Interviewer: This site mixes aromatic and aliphatic side chains with charges of both signs, so a binder must cover oily surface while satisfying the polar groups beside it. The target is a Lysobacter protein containing an RNA polymerase sigma factor 70 region 4 type 2 domain.

Its sequence is: MDKERIWSEFVAALDSLPPTTRAVFLLHRLFDANFEDIERTTGVRMEACSRHLDVARRAMFDAAQRQSRASQDDSPQDPMR

The starting antibody Fv, numbered sequentially along each chain, is: VH: QVQLKQSDAELVKPGASVKISCKASGYDFTFGNMHWVKQKPEQGLDWIGYINPNSGGAKYNEKFKDKVTLTADKSSSTASMHLNSLTSEDSAVYFCKRTHQMTVYWGQGTTLTVSS VL: DILMTQSHKFMSTSVGDRVSITCKASQDVLNLVAWYQQKPGRSPKVLIYSAFLRQTGVPDRFTGSGSGTDFTLTISNVQSEDLTDYFCQQHDDPPQTFGVGTKLELK

Co-folded model of the target and the binder:
Amino acid sequence: MDKERIWSEFVAALDSLPPTTRAVFLLHRLFDANFEDIERTTGVRMEACSRHLDVARRAMFDAAQRQSRASQDDSPQDPMR
Amino acid sequence: QVQLKQSDAELVKPGASVKISCKASGYDFTFGNMHWVKQKPEQGLDWIGYINPNSGGAKYNEKFKDKVTLTADKSSSTASMHLNSLTSEDSAVYFCKRTHQMTVYWGQGTTLTVSS
Amino acid sequence: DILMTQSHKFMSTSVGDRVSITCKASQDVLNLVAWYQQKPGRSPKVLIYSAFLRQTGVPDRFTGSGSGTDFTLTISNVQSEDLTDYFCQQHDDPPQTFGVGTKLELK
Repeated sequence: MDKERIWSEFVAALDSLPPTTRAVFLLHRLFDANFEDIERTTGVRMEACSRHLDVARRAMFDAAQRQSRASQDDSPQDPMR
Repeated sequence: QVQLKQSDAELVKPGASVKISCKASGYDFTFGNMHWVKQKPEQGLDWIGYINPNSGGAKYNEKFKDKVTLTADKSSSTASMHLNSLTSEDSAVYFCKRTHQMTVYWGQGTTLTVSS
Repeated sequence: DILMTQSHKFMSTSVGDRVSITCKASQDVLNLVAWYQQKPGRSPKVLIYSAFLRQTGVPDRFTGSGSGTDFTLTISNVQSEDLTDYFCQQHDDPPQTFGVGTKLELK
């Protein structure tokens, strides 16, 4: 089913993130937690949240692009990762 | 049960100020952000900004930065939006909204009419 | 600011049809798009969160799809109560911008 495939791809992209970065992304983008909430919940300092979100966004975008191309010849030549 | 109950419609004169409130219940008011949205009938929805009810910190859409001040009162679980120097362009329906457990709740809306 | 474009302000359909409402973001917003239904005089109601997560109580005939810049809300087996306004919104980066809406009308 397209729904189950889309959900699986989303979960796989989330799982590709470092655990801390994944937690910050989920809390902020999906649960609308503010940076104070994130620090209170995870111990990640507020001033680090923006960096985690930037890392997460780039990684999620790259995962989506790779899945869209249906490429198994994986050559991750992204110097930002 | 999450509820956002907004203050009643306002009829005000140009140049006045007004405060629109949004009382929250059914969840931890201090977790997450409270957002404000402006809707004019033929111009769609404009995001005004949000307030962090825990810290009192706010973020504004640049379009509204000089028009709007957002506040939150933890003791009453109420977020408020203050609009200053009202003109006819401020006539709209204003909504509070928030995300809770990956769903979105909206207040019922407060109609503001700015008329001579 | 991320511009959300709904290319059709109005769409005509019939009860029982399948209709797709599109929304395009001016930059990549991952899966972070919500879809709302709004009936006249009412506040918006969320149908789909994060492009594909159908909300509790929303009928199965509403489905969301897309990622990146191109997003679609599909209504299968359109019902008379579905003939109203639909908005997309990105919840990636502030300001959280909205599409101008698409009104679904009876053909």

Designer: Structures and binding effects here are all computed, not measured. Each step tests a replacement against the incumbent, the best design so far.

Interviewer: Light-chain Phe52, in CDR-L2, rests against target Ile6 and Trp7. Is the effect of Phe52→Val on affinity positive, negative, or null?

Designer: About null, as predicted, so Phe stays. Val keeps those contacts and reaches target Lys3, suggesting that a smaller hydrophobe suffices.

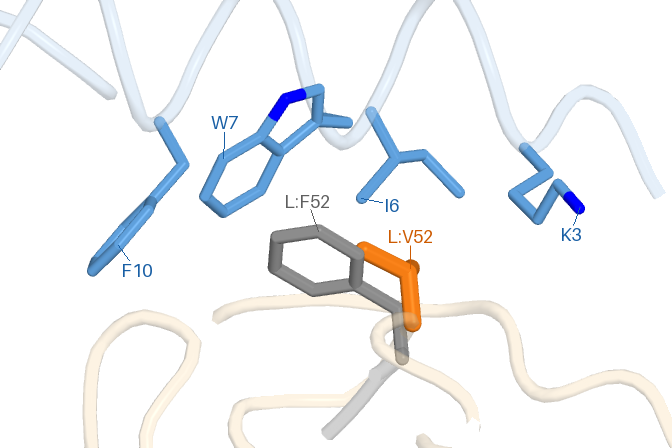
Light-chain Phe52→Val near Lys3, Ile6, Trp7 and Phe10, with the old side chain gray, the new orange and target residues blue. Throughout, dashed lines are the polar contacts of just the one model drawn; only those that persist from model to model count as bonds in the text.

Interviewer: Light-chain Leu30, in CDR-L1, contacts target Phe25, Met60 and Phe61. Which way does affinity move with Leu30→Asp?

Designer: Downward, in the prediction. No reliable binding arrangement emerges, probably because burying a carboxylate among oily groups is costly.

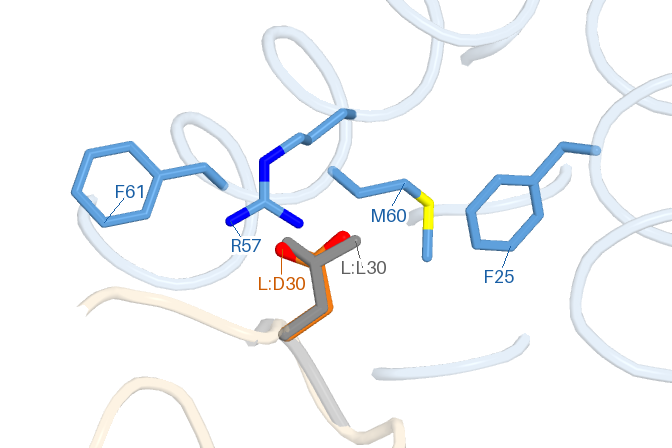
Light-chain Leu30→Asp overlaid on the earlier pose, near target Phe25, Met60 and Phe61.

Interviewer: Light-chain Asp92, in CDR-L3, forms salt bridges with target Arg29 and Arg57, plus a backbone hydrogen bond to Arg29. Describe the change with Asp92→Ile.

Designer: Predicted affinity falls, and the complex becomes uncertain. Ile cannot balance those arginines, which likely explains it.

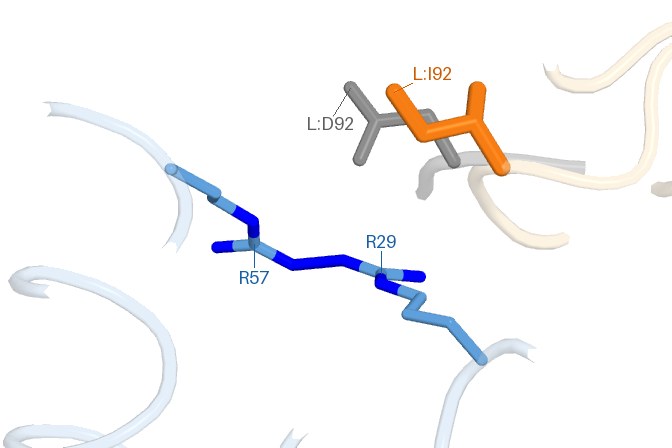
Light-chain Asp92→Ile with target Arg29 and Arg57.

Interviewer: Light-chain Leu53 has no consistent target contact. What sign does the effect of Leu53→Val take?

Designer: The predicted effect is roughly null, and Leu stays. Val meets target Trp7, but heavy-chain Asn33 loses a hydrogen bond to target Asp32, perhaps offsetting that.

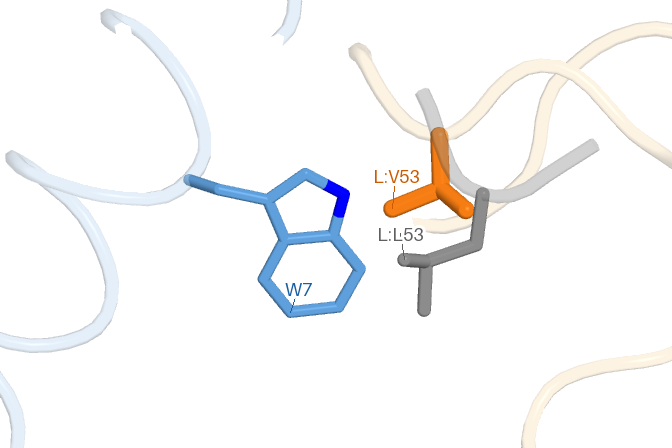
Light-chain Leu53→Val with target Trp7.

Interviewer: Light-chain Asp28 touches target Phe61 and makes a backbone hydrogen bond to Arg57. Where does affinity go with Asp28→Trp?

Designer: Upward, by prediction, making this the incumbent. Trp keeps the backbone bond and lies against target Arg57, Met60 and Phe61. Its broad ring plausibly covers that helix well enough to outweigh heavy-chain hydrogen bonds lost around target Asp32.

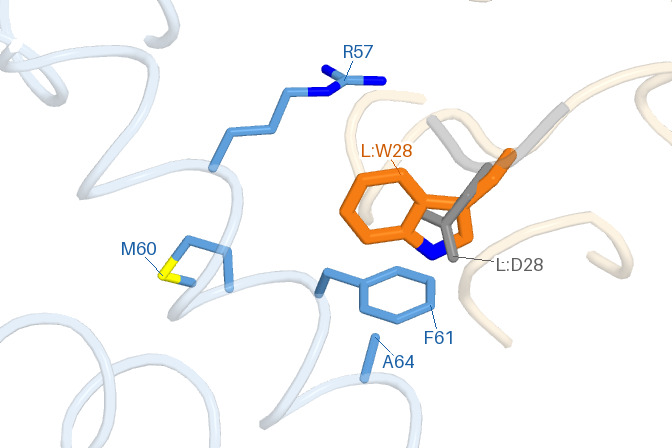
Light-chain Asp28→Trp with target Arg57, Met60, Phe61 and Ala64.

Interviewer: Light-chain Phe52 now contacts target Ile6, Trp7 and Phe10. Describe the change with Phe52→Asp.

Designer: Predicted affinity falls sharply, with no dependable pose. Since Val is tolerated, this patch appears to need nonpolar character more than a ring.

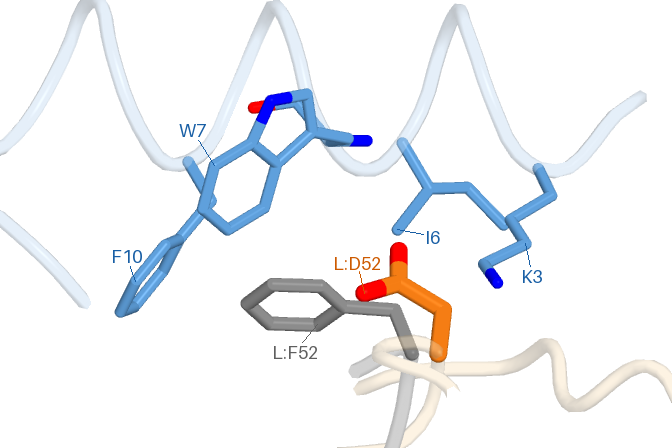
Light-chain Phe52→Asp overlaid on the earlier pose, near target Ile6, Trp7 and Phe10.

Interviewer: Light-chain Arg54 sits near the like charge of target Lys3. Is Arg54→Asp positive, negative, or null?

Designer: Essentially null in the model, so Arg remains. Asp forms a salt bridge with Lys3, while light-chain Asp92 loses its bridge to target Arg29. The new pair may be too exposed to matter much.

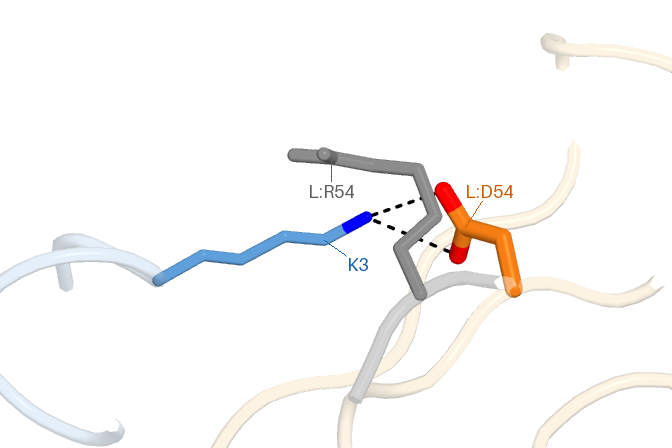
Light-chain Arg54→Asp with target Lys3.

Interviewer: Heavy-chain Gln101, in CDR-H3, grazes target Phe31. Which direction does Gln101→Pro take affinity?

Designer: Downward, computationally. Pro meets Phe31 more fully, but light-chain Phe52 loses target Phe10. Proline may constrain the loop awkwardly, though the contacts don't settle it.

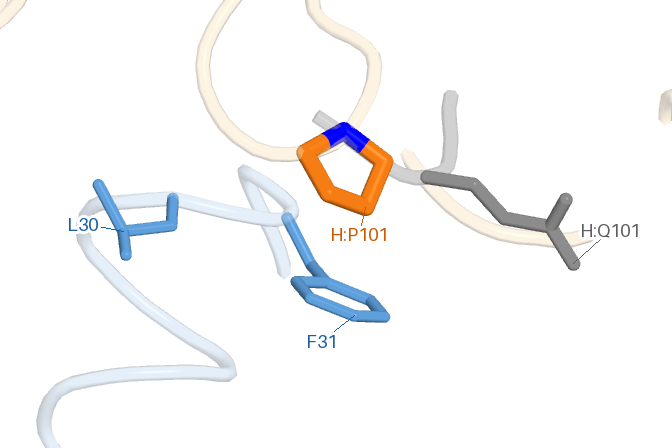
Heavy-chain Gln101→Pro with target Leu30 and Phe31.

Interviewer: Light-chain Arg54 still neighbors target Lys3. What happens with Arg54→Trp?

Designer: Predicted affinity holds about steady, leaving the incumbent in place. Trp leans on Lys3, while light-chain Trp28 loses target Met60. With positive, negative and aromatic side chains faring alike, position 54 seems peripheral.

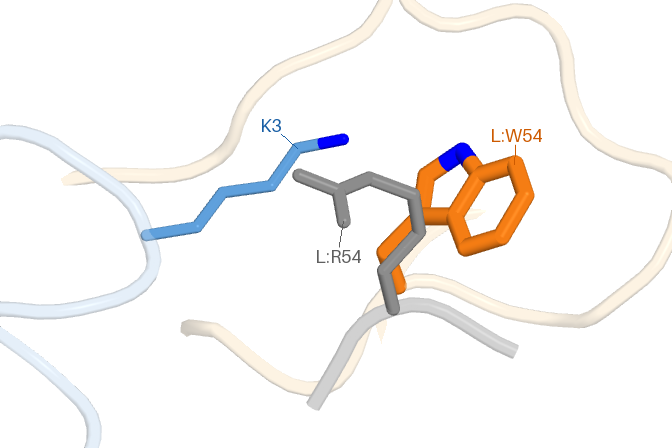
Light-chain Arg54→Trp with target Lys3.

Interviewer: Heavy-chain Thr30, in CDR-H1, brushes target Asp37 and Arg40. Is the effect of Thr30→Ile positive, negative, or null?

Designer: The prediction is negative. Ile's backbone bonds to target Asn34 and nearby hydrogen bonds rearrange, while light-chain Phe52 loses target Phe10. These contacts give no clear explanation.

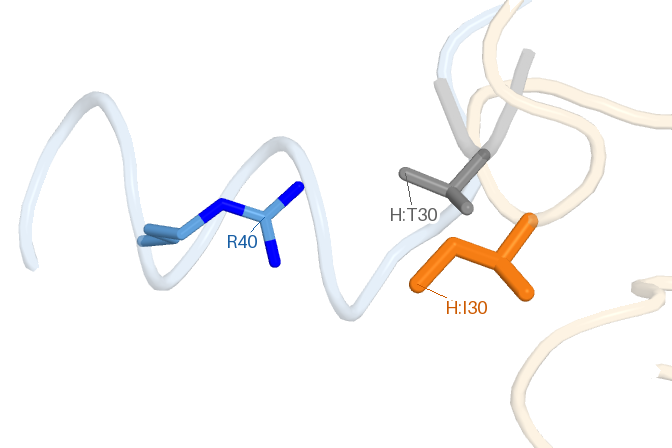
Heavy-chain Thr30→Ile with target Arg40.

Interviewer: Light-chain Leu32 lies against target Arg29. Which way does affinity move with Leu32→Gln?

Designer: It is expected to move downward. Gln only skims target Phe25 and Arg29. Arginine has a nonpolar stem, which Leu probably covers better.

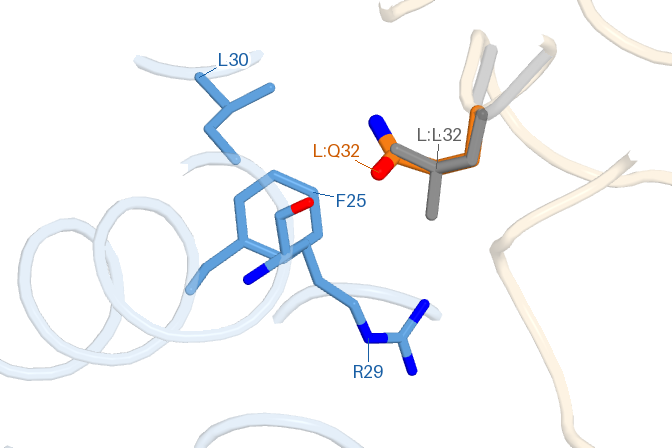
Light-chain Leu32→Gln with target Phe25, Arg29 and Leu30.

Interviewer: Heavy-chain Gly32 hydrogen-bonds through its backbone to target Asp37. Describe the change with Gly32→Asp.

Designer: Predicted affinity drops steeply, and no trustworthy pose remains. The added carboxylate probably crowds this close approach and repels target Asp32 and Asp37.

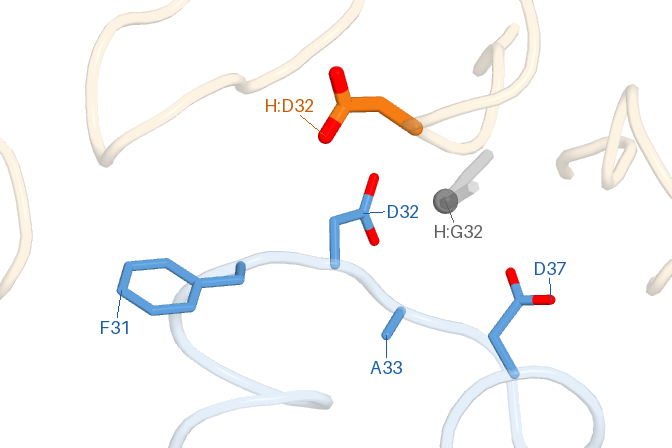
Heavy-chain Gly32→Asp with target Phe31, Asp32, Ala33 and Asp37.

Interviewer: Heavy-chain Thr99, in CDR-H3, nestles against target Phe31 and Asp32. What sign does Thr99→Glu give?

Designer: Negative, as modeled, with the pose unresolved. A longer, acidic side chain likely fits poorly beside target Asp32.

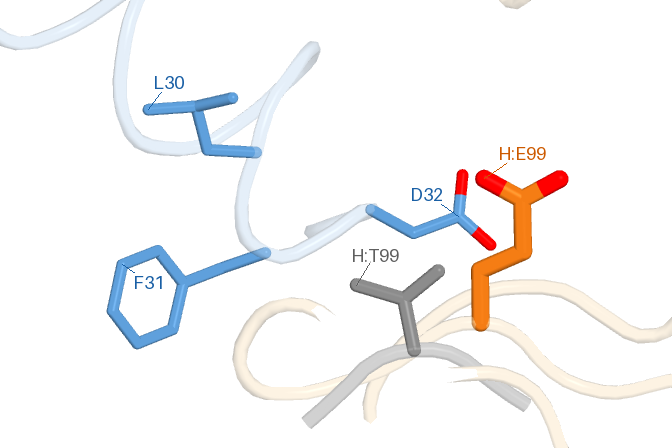
Heavy-chain Thr99→Glu with target Leu30, Phe31 and Asp32.

Interviewer: From those same contacts, where does heavy-chain Thr99→Ala take affinity?

Designer: Downward too, in the prediction. Ala makes only glancing contact with target Leu30, Phe31 and Asp32. Taken with Glu, this suggests a space suited to Thr's size and neutrality.

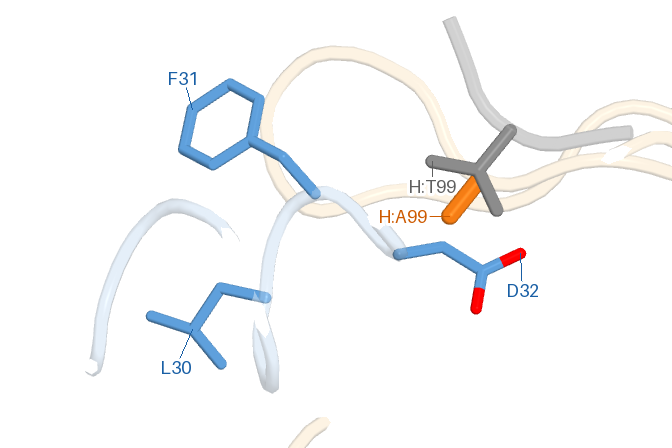
Heavy-chain Thr99→Ala with target Leu30, Phe31 and Asp32.

Interviewer: Light-chain Leu30 currently touches target Phe25 and Met60. Describe the change with Leu30→Tyr.

Designer: Predicted affinity falls, without a convincing pose. Tyr may be too bulky and Asp too polar for a spot that suits a medium aliphatic group.

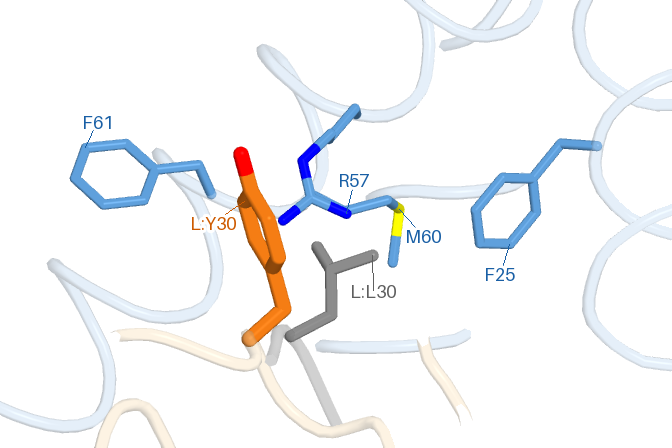
Light-chain Leu30→Tyr overlaid on the earlier pose, near target Phe25, Met60 and Phe61.

Interviewer: Light-chain Asn31 has slight contact with target Phe10. Is Asn31→Phe positive, negative, or null?

Designer: Positive, by prediction, and it joins Trp28 in the incumbent. The ring settles against target Trp7, Phe10, Phe25 and Met60, although light-chain Phe52 gives up Phe10. It probably fills a hydrophobic hollow that the small amide leaves open.

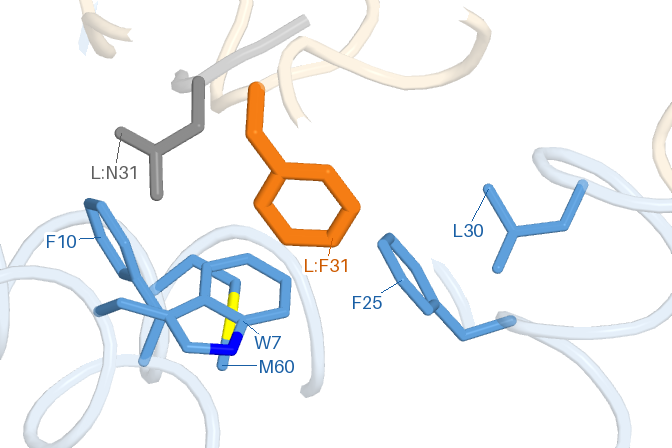
Light-chain Asn31→Phe with target Trp7, Phe10, Phe25 and Met60.

Interviewer: Heavy-chain Phe31 rests on target Ala33 and Asp37. Which direction does affinity move with Phe31→Tyr?

Designer: Downward in the model. Tyr keeps the same contacts, so they don't explain it. Possibly its hydroxyl is partly buried without a partner.

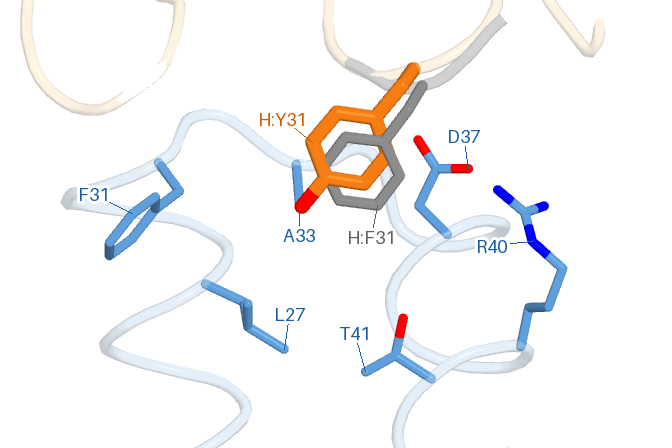
Heavy-chain Phe31→Tyr with target Leu27, Ala33, Asp37 and Thr41.

Interviewer: Heavy-chain Asn52, in CDR-H2, hydrogen-bonds to target Asn34 and Glu36. Describe the change with Asn52→Gly.

Designer: Predicted affinity rises, and Gly enters the incumbent. It hardly reaches Asn34, but heavy-chain Asn33 gains backbone and side-chain hydrogen bonds with target Asp32. Removing the side chain may let that target loop seat better.

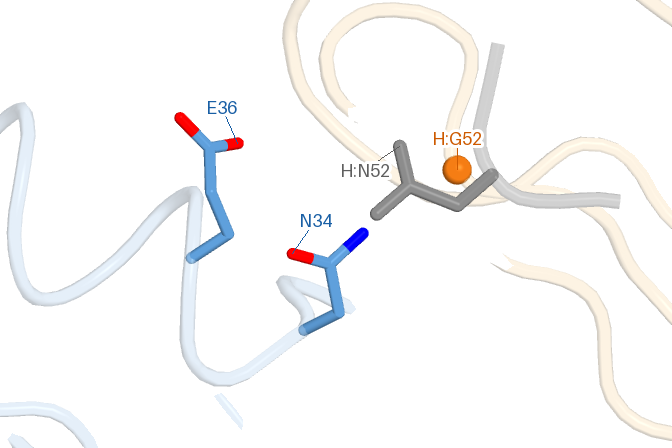
Heavy-chain Asn52→Gly with target Asn34 and Glu36.

Interviewer: Which design comes out best overall?

Designer: The one combining light-chain Asp28→Trp and Asn31→Phe with heavy-chain Asn52→Gly. Its predicted binding is far better than the start's, with moderate confidence in the interface.

Its sequence is: VH: QVQLKQSDAELVKPGASVKISCKASGYDFTFGNMHWVKQKPEQGLDWIGYIGPNSGGAKYNEKFKDKVTLTADKSSSTASMHLNSLTSEDSAVYFCKRTHQMTVYWGQGTTLTVSS VL: DILMTQSHKFMSTSVGDRVSITCKASQWVLFLVAWYQQKPGRSPKVLIYSAFLRQTGVPDRFTGSGSGTDFTLTISNVQSEDLTDYFCQQHDDPPQTFGVGTKLELK

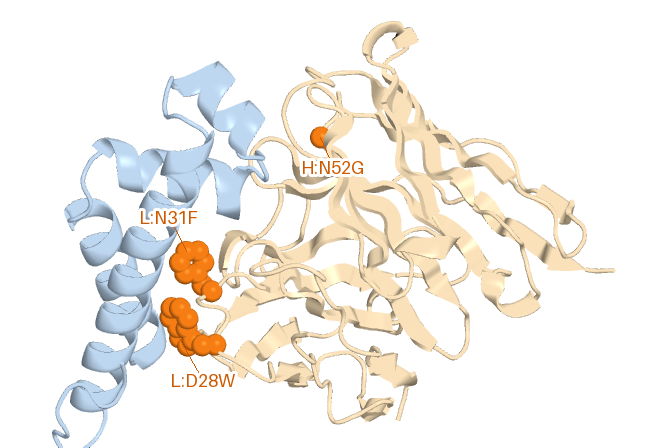
The final complex, with the target pale blue, the binder pale orange and side chains that differ from the start as orange spheres.

Interviewer: What does this target want from a binder?

Designer: The predictions favor light-chain hydrophobes over its helices: Trp28 against target Met60 and Phe61, Phe31 against Trp7 and Phe10, Leu30 against Phe25 and Met60, and Phe or Val at 52 beside Trp7. Target Arg29 suits light-chain Leu32 alongside it and acidic Asp92, which also pairs with Arg57.

On the heavy chain, they favor a close fit around the target's Asp32 loop: Gly at 32 and 52, Thr at 30 and 99, and Phe at 31. Asn33 and His35 supply hydrogen bonds there and Met102 covers target Leu30 and Phe31, though these binder positions are untested.

They disfavor acids facing the oily patches or the acidic loop, Tyr at light-chain 30 or heavy-chain 31, Pro at heavy-chain 101, and giving up light-chain Asp92's charge for a hydrophobe. The replacements at light-chain 53 and 54 offer little predicted gain, even when they add a contact.